User: The target is a DUF1284 domain-containing protein from Clostridium sp.

Target sequence: IHMIKLRPHHIMCLKFFKGVGYSDEFTKNMAQIHSTLVNGDEVISLVNGDDNICSKCPSLKNGICDSEENVSLLDRGALEALSIKTGHEYRYNDLASHRDKVLDKALHGKICSTCQWYKEGVCRL

Starting nanobody, with both chains numbered sequentially: QVQLVQSGGGLVQAGGSLRLSCAASVRIDDILLRGWYRQAPGKQRELVADIFKNGAIEYADSGKGRFTISRDNAKNTVYLQMNRLKPEDTAVYYCHALVRLEGLQTAWGQGTQVTVSS

The predicted pose of the binder on its target:
Amino acid sequence: IHMIKLRPHHIMCLKFFKGVGYSDEFTKNMAQIHSTLVNGDEVISLVNGDDNICSKCPSLKNGICDSEENVSLLDRGALEALSIKTGHEYRYNDLASHRDKVLDKALHGKICSTCQWYKEGVCRL
Amino acid sequence: QVQLVQSGGGLVQAGGSLRLSCAASVRIDDILLRGWYRQAPGKQRELVADIFKNGAIEYADSGKGRFTISRDNAKNTVYLQMNRLKPEDTAVYYCHALVRLEGLQTAWGQGTQVTVSS
Repeated sequence: IHMIKLRPHHIMCLKFFKGVGYSDEFTKNMAQIHSTLVNGDEVISLVNGDDNICSKCPSLKNGICDSEENVSLLDRGALEALSIKTGHEYRYNDLASHRDKVLDKALHGKICSTCQWYKEGVCRL
Repeated sequence: QVQLVQSGGGLVQAGGSLRLSCAASVRIDDILLRGWYRQAPGKQRELVADIFKNGAIEYADSGKGRFTISRDNAKNTVYLQMNRLKPEDTAVYYCHALVRLEGLQTAWGQGTQVTVSS
């Protein structure tokens, strides 16, 4: 079984994914994962640290992101905002529905305000 | 380093149309998104429309249904077609691009005045 692993803040990023990313390889991988999750009925594993999206990120080195301090803050914000726990499995469509129900502009900024993509206007409601 | 050269704009009567153009100097593969912001006197700069590398498009509510963003990748140019213009559309229009080179960079065009008379 090849369950997709996601770190918490990537639940947010998948909502706003517009085909842009850190490299062409990263973007292709994220697009494939996004398509699988949106078009399917997948169960995902919510994990600490690097996940299947990270696996093709040019900033991932020895399992740790160059910006891990910042991305860990994003993860903590997502966990709190969405009331989810790492180490658990979730049906992605249920997570996405819950996220969309609770998300507004204020909460989006609370979770993502330190993210470069958010700051540059890629991710906005 | 990144240059965005705008053309179009000018004075038009209410109900009229204008087409803005913005050509980029950087390779198209390095451009993550492009689009248009505008700034009316005494107001903050606001989004008008963006088009992303994968073709996704976002419009601000103020121009939705009247404005159309498009691109010609062969000419490395993005266009804003503005129809049914209203006096409240009067502003300086700036094209912008988010570019991935040695990091993320935002580049801005020089701005072009659009004036819509009643």

All structures and binding effects here are computed, not measured.

How does a candidate with the nanobody substitutions p.Leu32Tyr, p.Asp50Trp and p.Arg100Ala fare?

Model: It is predicted to bind more weakly than the starting design, our incumbent. Originally, Leu32 in CDR1 rests against target Val20 and Trp117, Asp50 in CDR2 forms a salt bridge with target Arg124, and Arg100 in CDR3 forms one with target Asp24. The substitutions remove both charges and add bulky rings, but the candidate cannot be placed reliably, and no single change can be blamed.

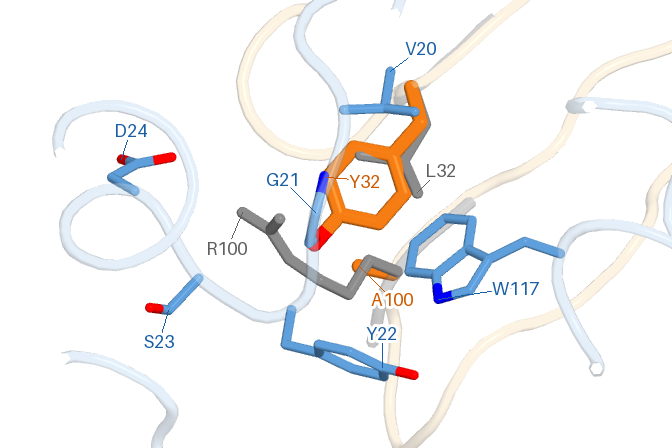
p.Leu32Tyr and p.Arg100Ala overlaid on the incumbent's pose, with old side chains gray, new ones orange, and target residues including Val20, Asp24 and Trp117 blue. Here and below, any dashes link polar atoms that lie close in one sampled model; some don't hold up in repeat predictions, and the text doesn't count them.

User: What about p.Glu58Trp in CDR2?

Model: Weaker binding is predicted. Glu58 forms salt bridges with target Lys18 and Arg124. Tryptophan's placement is uncertain, but a neutral ring cannot supply the negative charge that these basic residues probably favor.

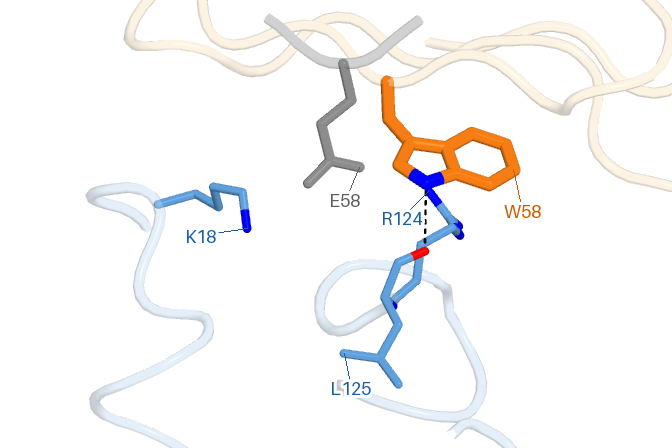
p.Glu58Trp with target Lys18, Arg124 and Leu125.

User: And p.Leu98Gly in CDR3?

Model: This candidate is predicted to bind more weakly. Leu98 lies against target Trp117 and Glu120. No dependable pose emerges with glycine, which presumably leaves a gap and makes the loop more flexible.

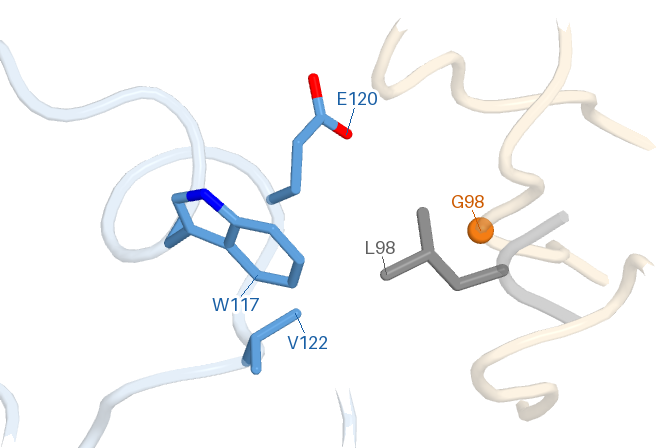
p.Leu98Gly with target Trp117, Glu120 and Val122.

User: What happens with p.Leu32His and p.Asn54Ser together?

Model: The pair is predicted to bind more weakly. Histidine brings a polar ring to Leu32's hydrophobic contact with target Val20 and Trp117. Serine shortens Asn54 in CDR2, which hydrogen-bonds to the backbone of target Lys18. The new geometry is unresolved, and this candidate cannot separate their effects.

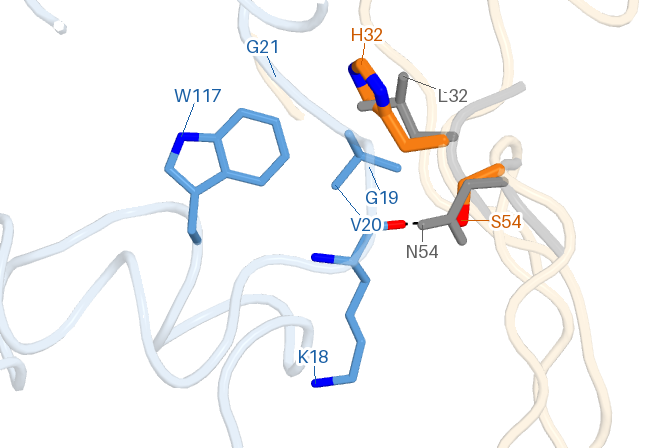
p.Leu32His and p.Asn54Ser with target Lys18, Gly19, Val20 and Trp117.

User: How about p.Asp50Tyr?

Model: Binding is predicted to weaken. Tyrosine removes the carboxylate that pairs with target Arg124 and needs much more room. Either could matter, though the model gives no trustworthy arrangement to inspect.

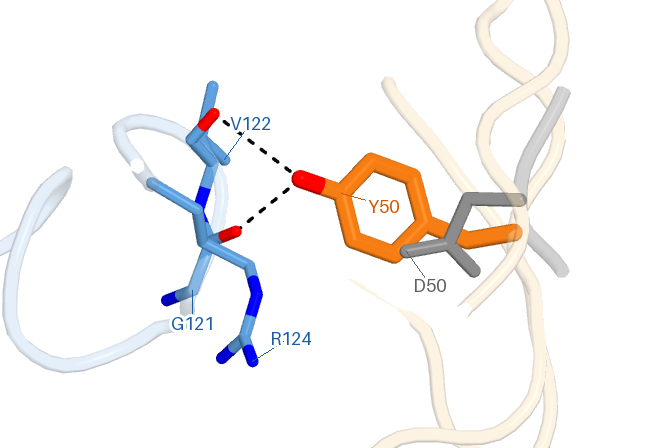
p.Asp50Tyr with target Gly121, Val122 and Arg124.

User: What does p.Phe52Ser do in CDR2?

Model: It is predicted to make the nanobody bind more weakly. The Phe52 ring sits against target Lys18 and Val122. The candidate's pose is unclear, but small, polar serine probably cannot cover valine and the hydrocarbon stem of lysine as the ring does.

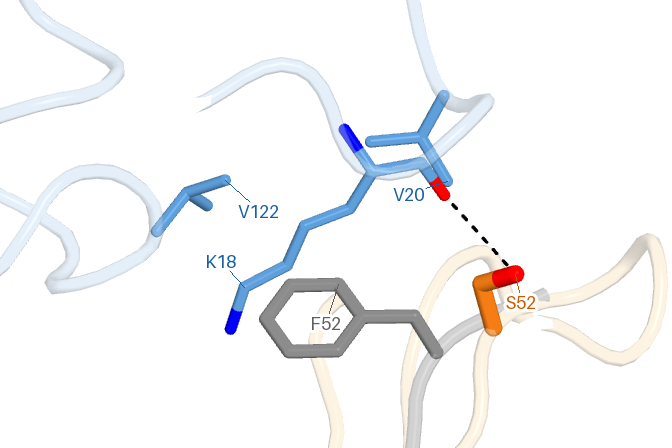
p.Phe52Ser with target Lys18, Val20 and Val122.

User: And p.Arg100Ala by itself?

Model: The prediction is weaker binding. Besides pairing with target Asp24, Arg100 hydrogen-bonds to the target's Gly21 backbone and lies along its Tyr22 and Ser23. Alanine likely offers too little to replace those interactions, although its own contacts remain undetermined.

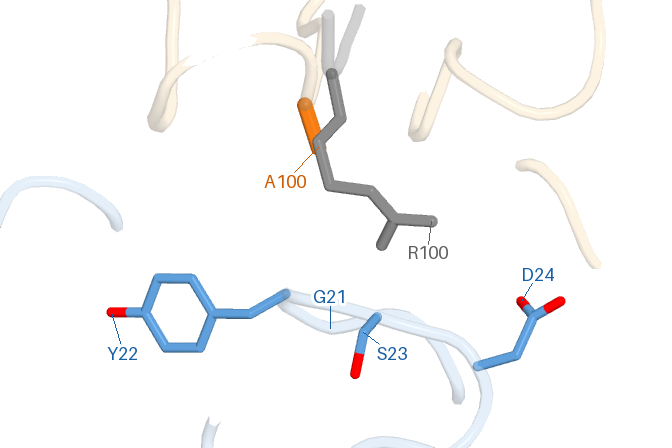
p.Arg100Ala with target Gly21, Tyr22, Ser23 and Asp24.

User: What if p.Phe52Gln, p.Arg100Leu and p.Leu104Gln are combined?

Model: That candidate is predicted to bind more weakly, with no settled pose. Polar glutamines replace both the Phe52 ring and Leu104, a CDR3 residue that contacts target Gln116 and Trp117. Leucine at 100 gives up the salt bridge to target Asp24. Any of these could contribute.

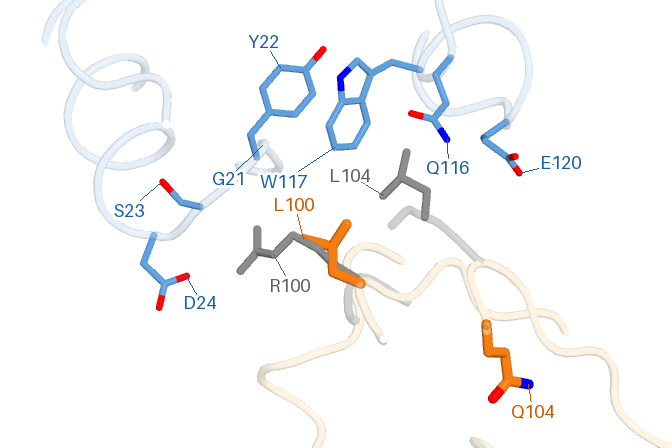
p.Arg100Leu and p.Leu104Gln overlaid on the incumbent's pose, with target residues including Tyr22, Asp24, Gln116 and Trp117.

User: How do p.Leu32Pro, p.Asn54Ser and p.Leu104Glu fare?

Model: Together they are predicted to bind more weakly. Proline could distort CDR1 where it meets target Val20, serine alters the side chain bonded to the target's Lys18 backbone, and glutamate puts a negative charge near target Trp117 and Glu120. These remain possibilities, since the changes come together and the modelled complex is unreliable.

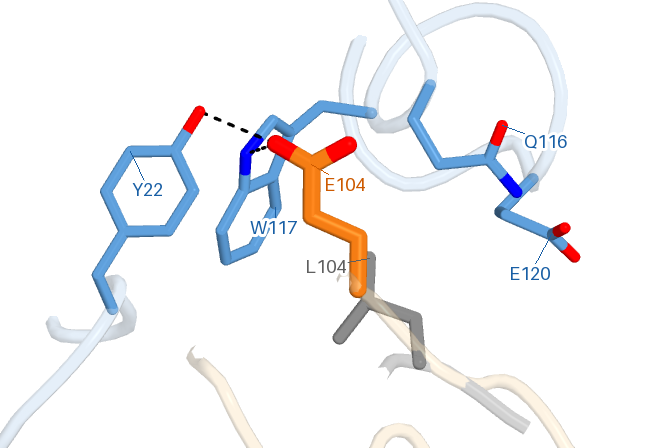
p.Leu104Glu with target Tyr22, Gln116, Trp117 and Glu120.

User: What about p.Arg100Ser?

Model: Serine here is predicted to bind more weakly than arginine. Its position is in doubt, but like alanine it probably loses the link to target Asp24 while offering little surface to target Tyr22 in return.

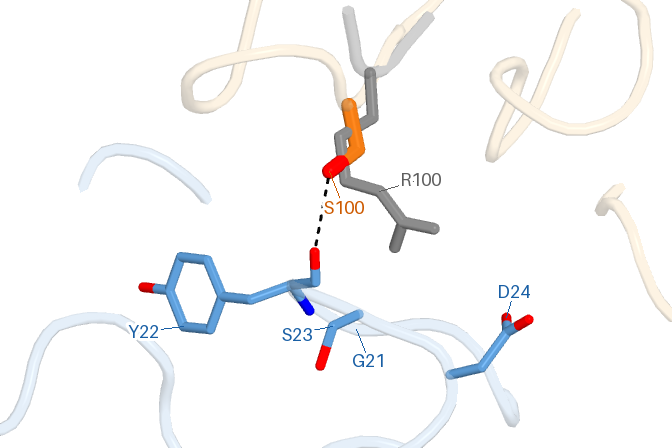
p.Arg100Ser with target Gly21, Tyr22, Ser23 and Asp24.

User: And p.Leu32Ile with p.Thr106Ser?

Model: Predicted binding is about the same, so the incumbent stays. Ile32 keeps leucine's contact with target Val20 and Trp117, and Ser106 in CDR3 keeps threonine's hydrogen bond to target Glu120. Nanobody Arg100 loses touch with target Ser23, but both conservative changes appear to preserve their positions' roles.

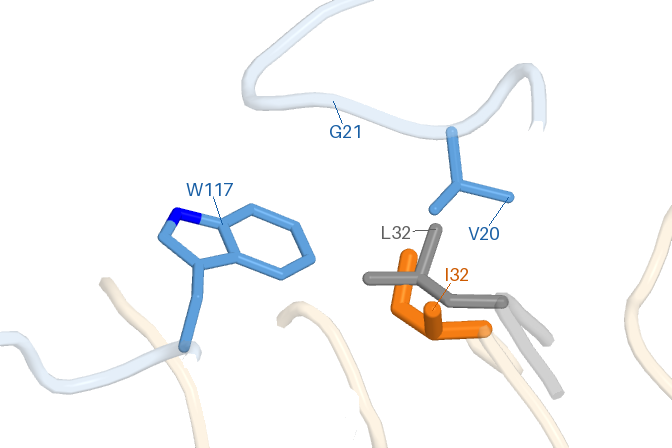
p.Leu32Ile with target Val20, Gly21 and Trp117.

User: What is the effect of p.Asp50Glu?

Model: The candidate is predicted to bind more weakly. Glutamate retains the charge that pairs with target Arg124 but is one methylene longer. With the tyrosine result, this suggests that size matters here, though there is no firm pose to confirm it.

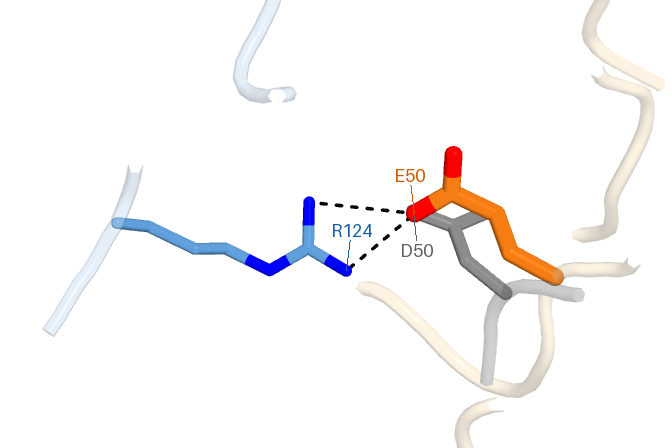
p.Asp50Glu with target Arg124.

User: What about p.Ala56Leu, p.Leu98Phe and p.Leu104Tyr?

Model: This combination is predicted to bind more weakly. Ala56 in CDR2 only grazes target Lys18, whereas Leu98 and Leu104 already rest on target Trp117. Aromatic rings at both sites might crowd that tryptophan, but the placement is uncertain and no substitution is isolated.

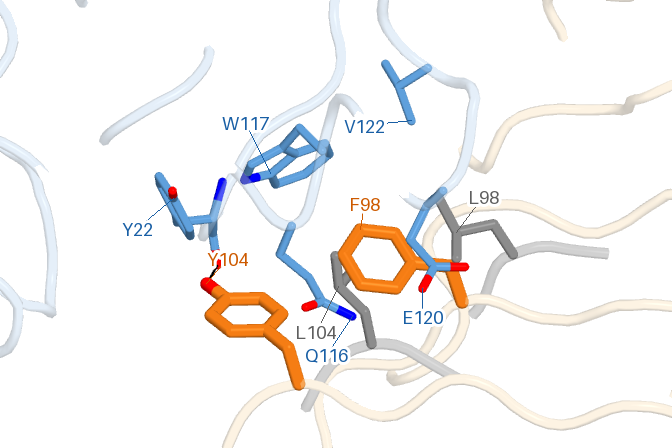
p.Leu98Phe and p.Leu104Tyr with target residues including Gln116, Trp117 and Glu120.

User: And p.Ala56Ile?

Model: It is predicted to bind more tightly and becomes the incumbent. Isoleucine settles against target Lys18, which alanine scarcely reaches. The likely benefit is extra nonpolar contact, since lysine has a long hydrocarbon stem beneath its charged tip.

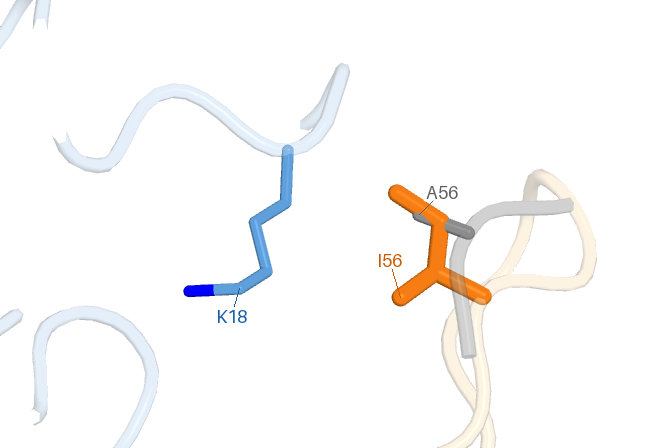
p.Ala56Ile with target Lys18.

User: On that background, what do p.Leu104Met and p.Thr106Arg do?

Model: The candidate is predicted to bind more tightly, and both carry forward. Flexible Met104 keeps leucine's contacts with target Gln116 and Trp117 and also reaches target Glu120. Where Thr106 offers a hydrogen bond, Arg106 lies along that glutamate, forms a salt bridge with it and hydrogen-bonds to its backbone. Fuller engagement of Glu120 plausibly helps, though the credit cannot be divided.

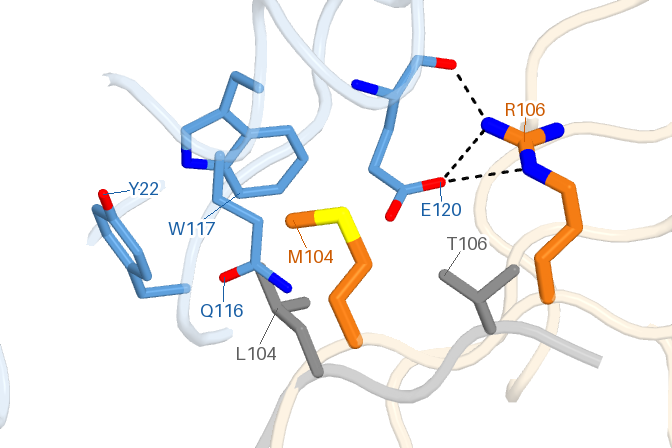
p.Leu104Met and p.Thr106Arg with target Tyr22, Gln116, Trp117 and Glu120.

User: What about adding p.Asn54Ser alone?

Model: Tighter binding is predicted, making this the incumbent. Ser54 preserves the hydrogen bond to the target's Lys18 backbone and gains contact with target Gly19, perhaps because a shorter side chain fits closer to the loop. The earlier candidates containing it may have suffered from their other substitutions, although the background also differs.

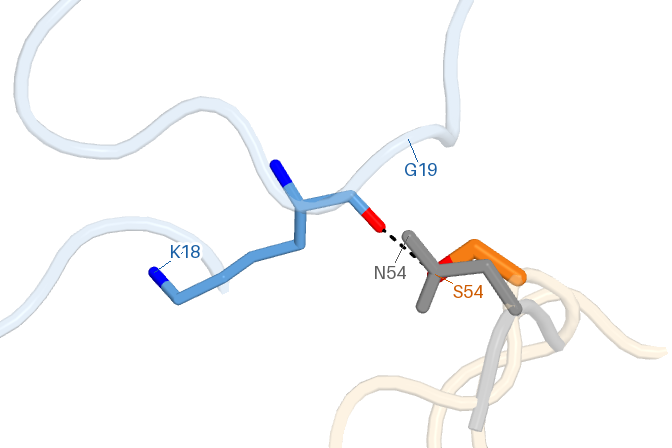
p.Asn54Ser with target Lys18 and Gly19.

User: And adding p.Leu32Val, p.His96Arg and p.Arg100Val?

Model: This candidate is predicted to bind more tightly, so all three are kept. Val32 still contacts target Val20 and Trp117. In CDR3, His96 has no consistent target contact, while Arg96 forms a salt bridge with target Glu120 and hydrogen-bonds to its backbone, despite sitting near the similarly charged target Arg124. Nanobody Arg106 loses its own bond to that backbone.

Val100 gives up arginine's links to target Gly21 and Asp24 and nestles against target Tyr22 and Trp117. That packing may compensate in a way alanine and serine cannot, or Arg96 may offset a loss at 100. None of the three is tested alone.

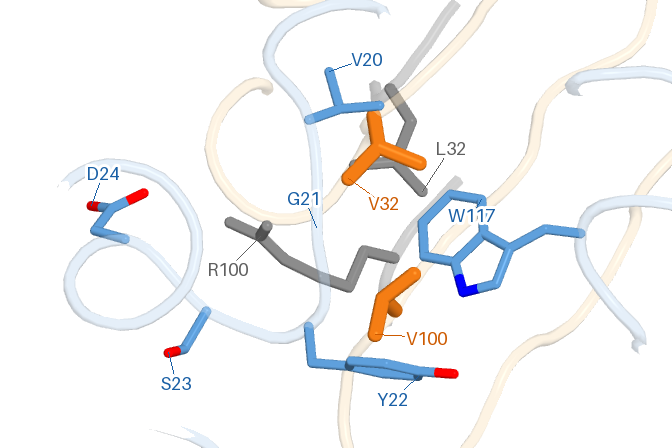
p.Arg100Val and p.Leu32Val with target residues including Val20, Tyr22, Asp24 and Trp117.

User: Which design is best overall?

Model: That last candidate is predicted to bind far more tightly than the start, with a confidently modelled interface. It carries p.Leu32Val, p.Asn54Ser, p.Ala56Ile, p.His96Arg, p.Arg100Val, p.Leu104Met and p.Thr106Arg.

Final sequence: QVQLVQSGGGLVQAGGSLRLSCAASVRIDDIVLRGWYRQAPGKQRELVADIFKSGIIEYADSGKGRFTISRDNAKNTVYLQMNRLKPEDTAVYYCRALVVLEGMQRAWGQGTQVTVSS

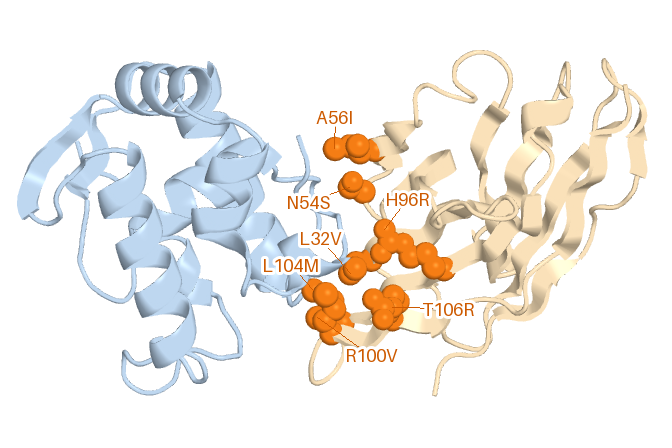
The final complex, with the target pale blue, the nanobody pale orange and side chains that differ from the start as orange spheres.

User: What does this target want from a binder?

Model: The predictions favor nonpolar, non-aromatic side chains around target Val20, Tyr22 and Trp117, supplied by nanobody Val32, Val100 and Met104, with Leu98 against target Glu120. Along the target's Lys18 loop, they favor the Phe52 ring, Ile56 for packing and a small hydrogen-bonding Ser54.

They also favor complementary charges: nanobody Asp50 facing target Arg124, Glu58 facing both that arginine and target Lys18, Lys53 facing target Asp24, and Arg96 and Arg106 facing target Glu120. Lys53 is never varied, and support for the new arginines comes only from combined substitutions.

The predictions argue against enlarging Asp50, even with its charge kept, replacing Glu58 with tryptophan, or stripping positions 52, 98 or 100 down to very small side chains. Rings at 32 and polar residues at 104 also look unfavorable, though that evidence comes only from combinations.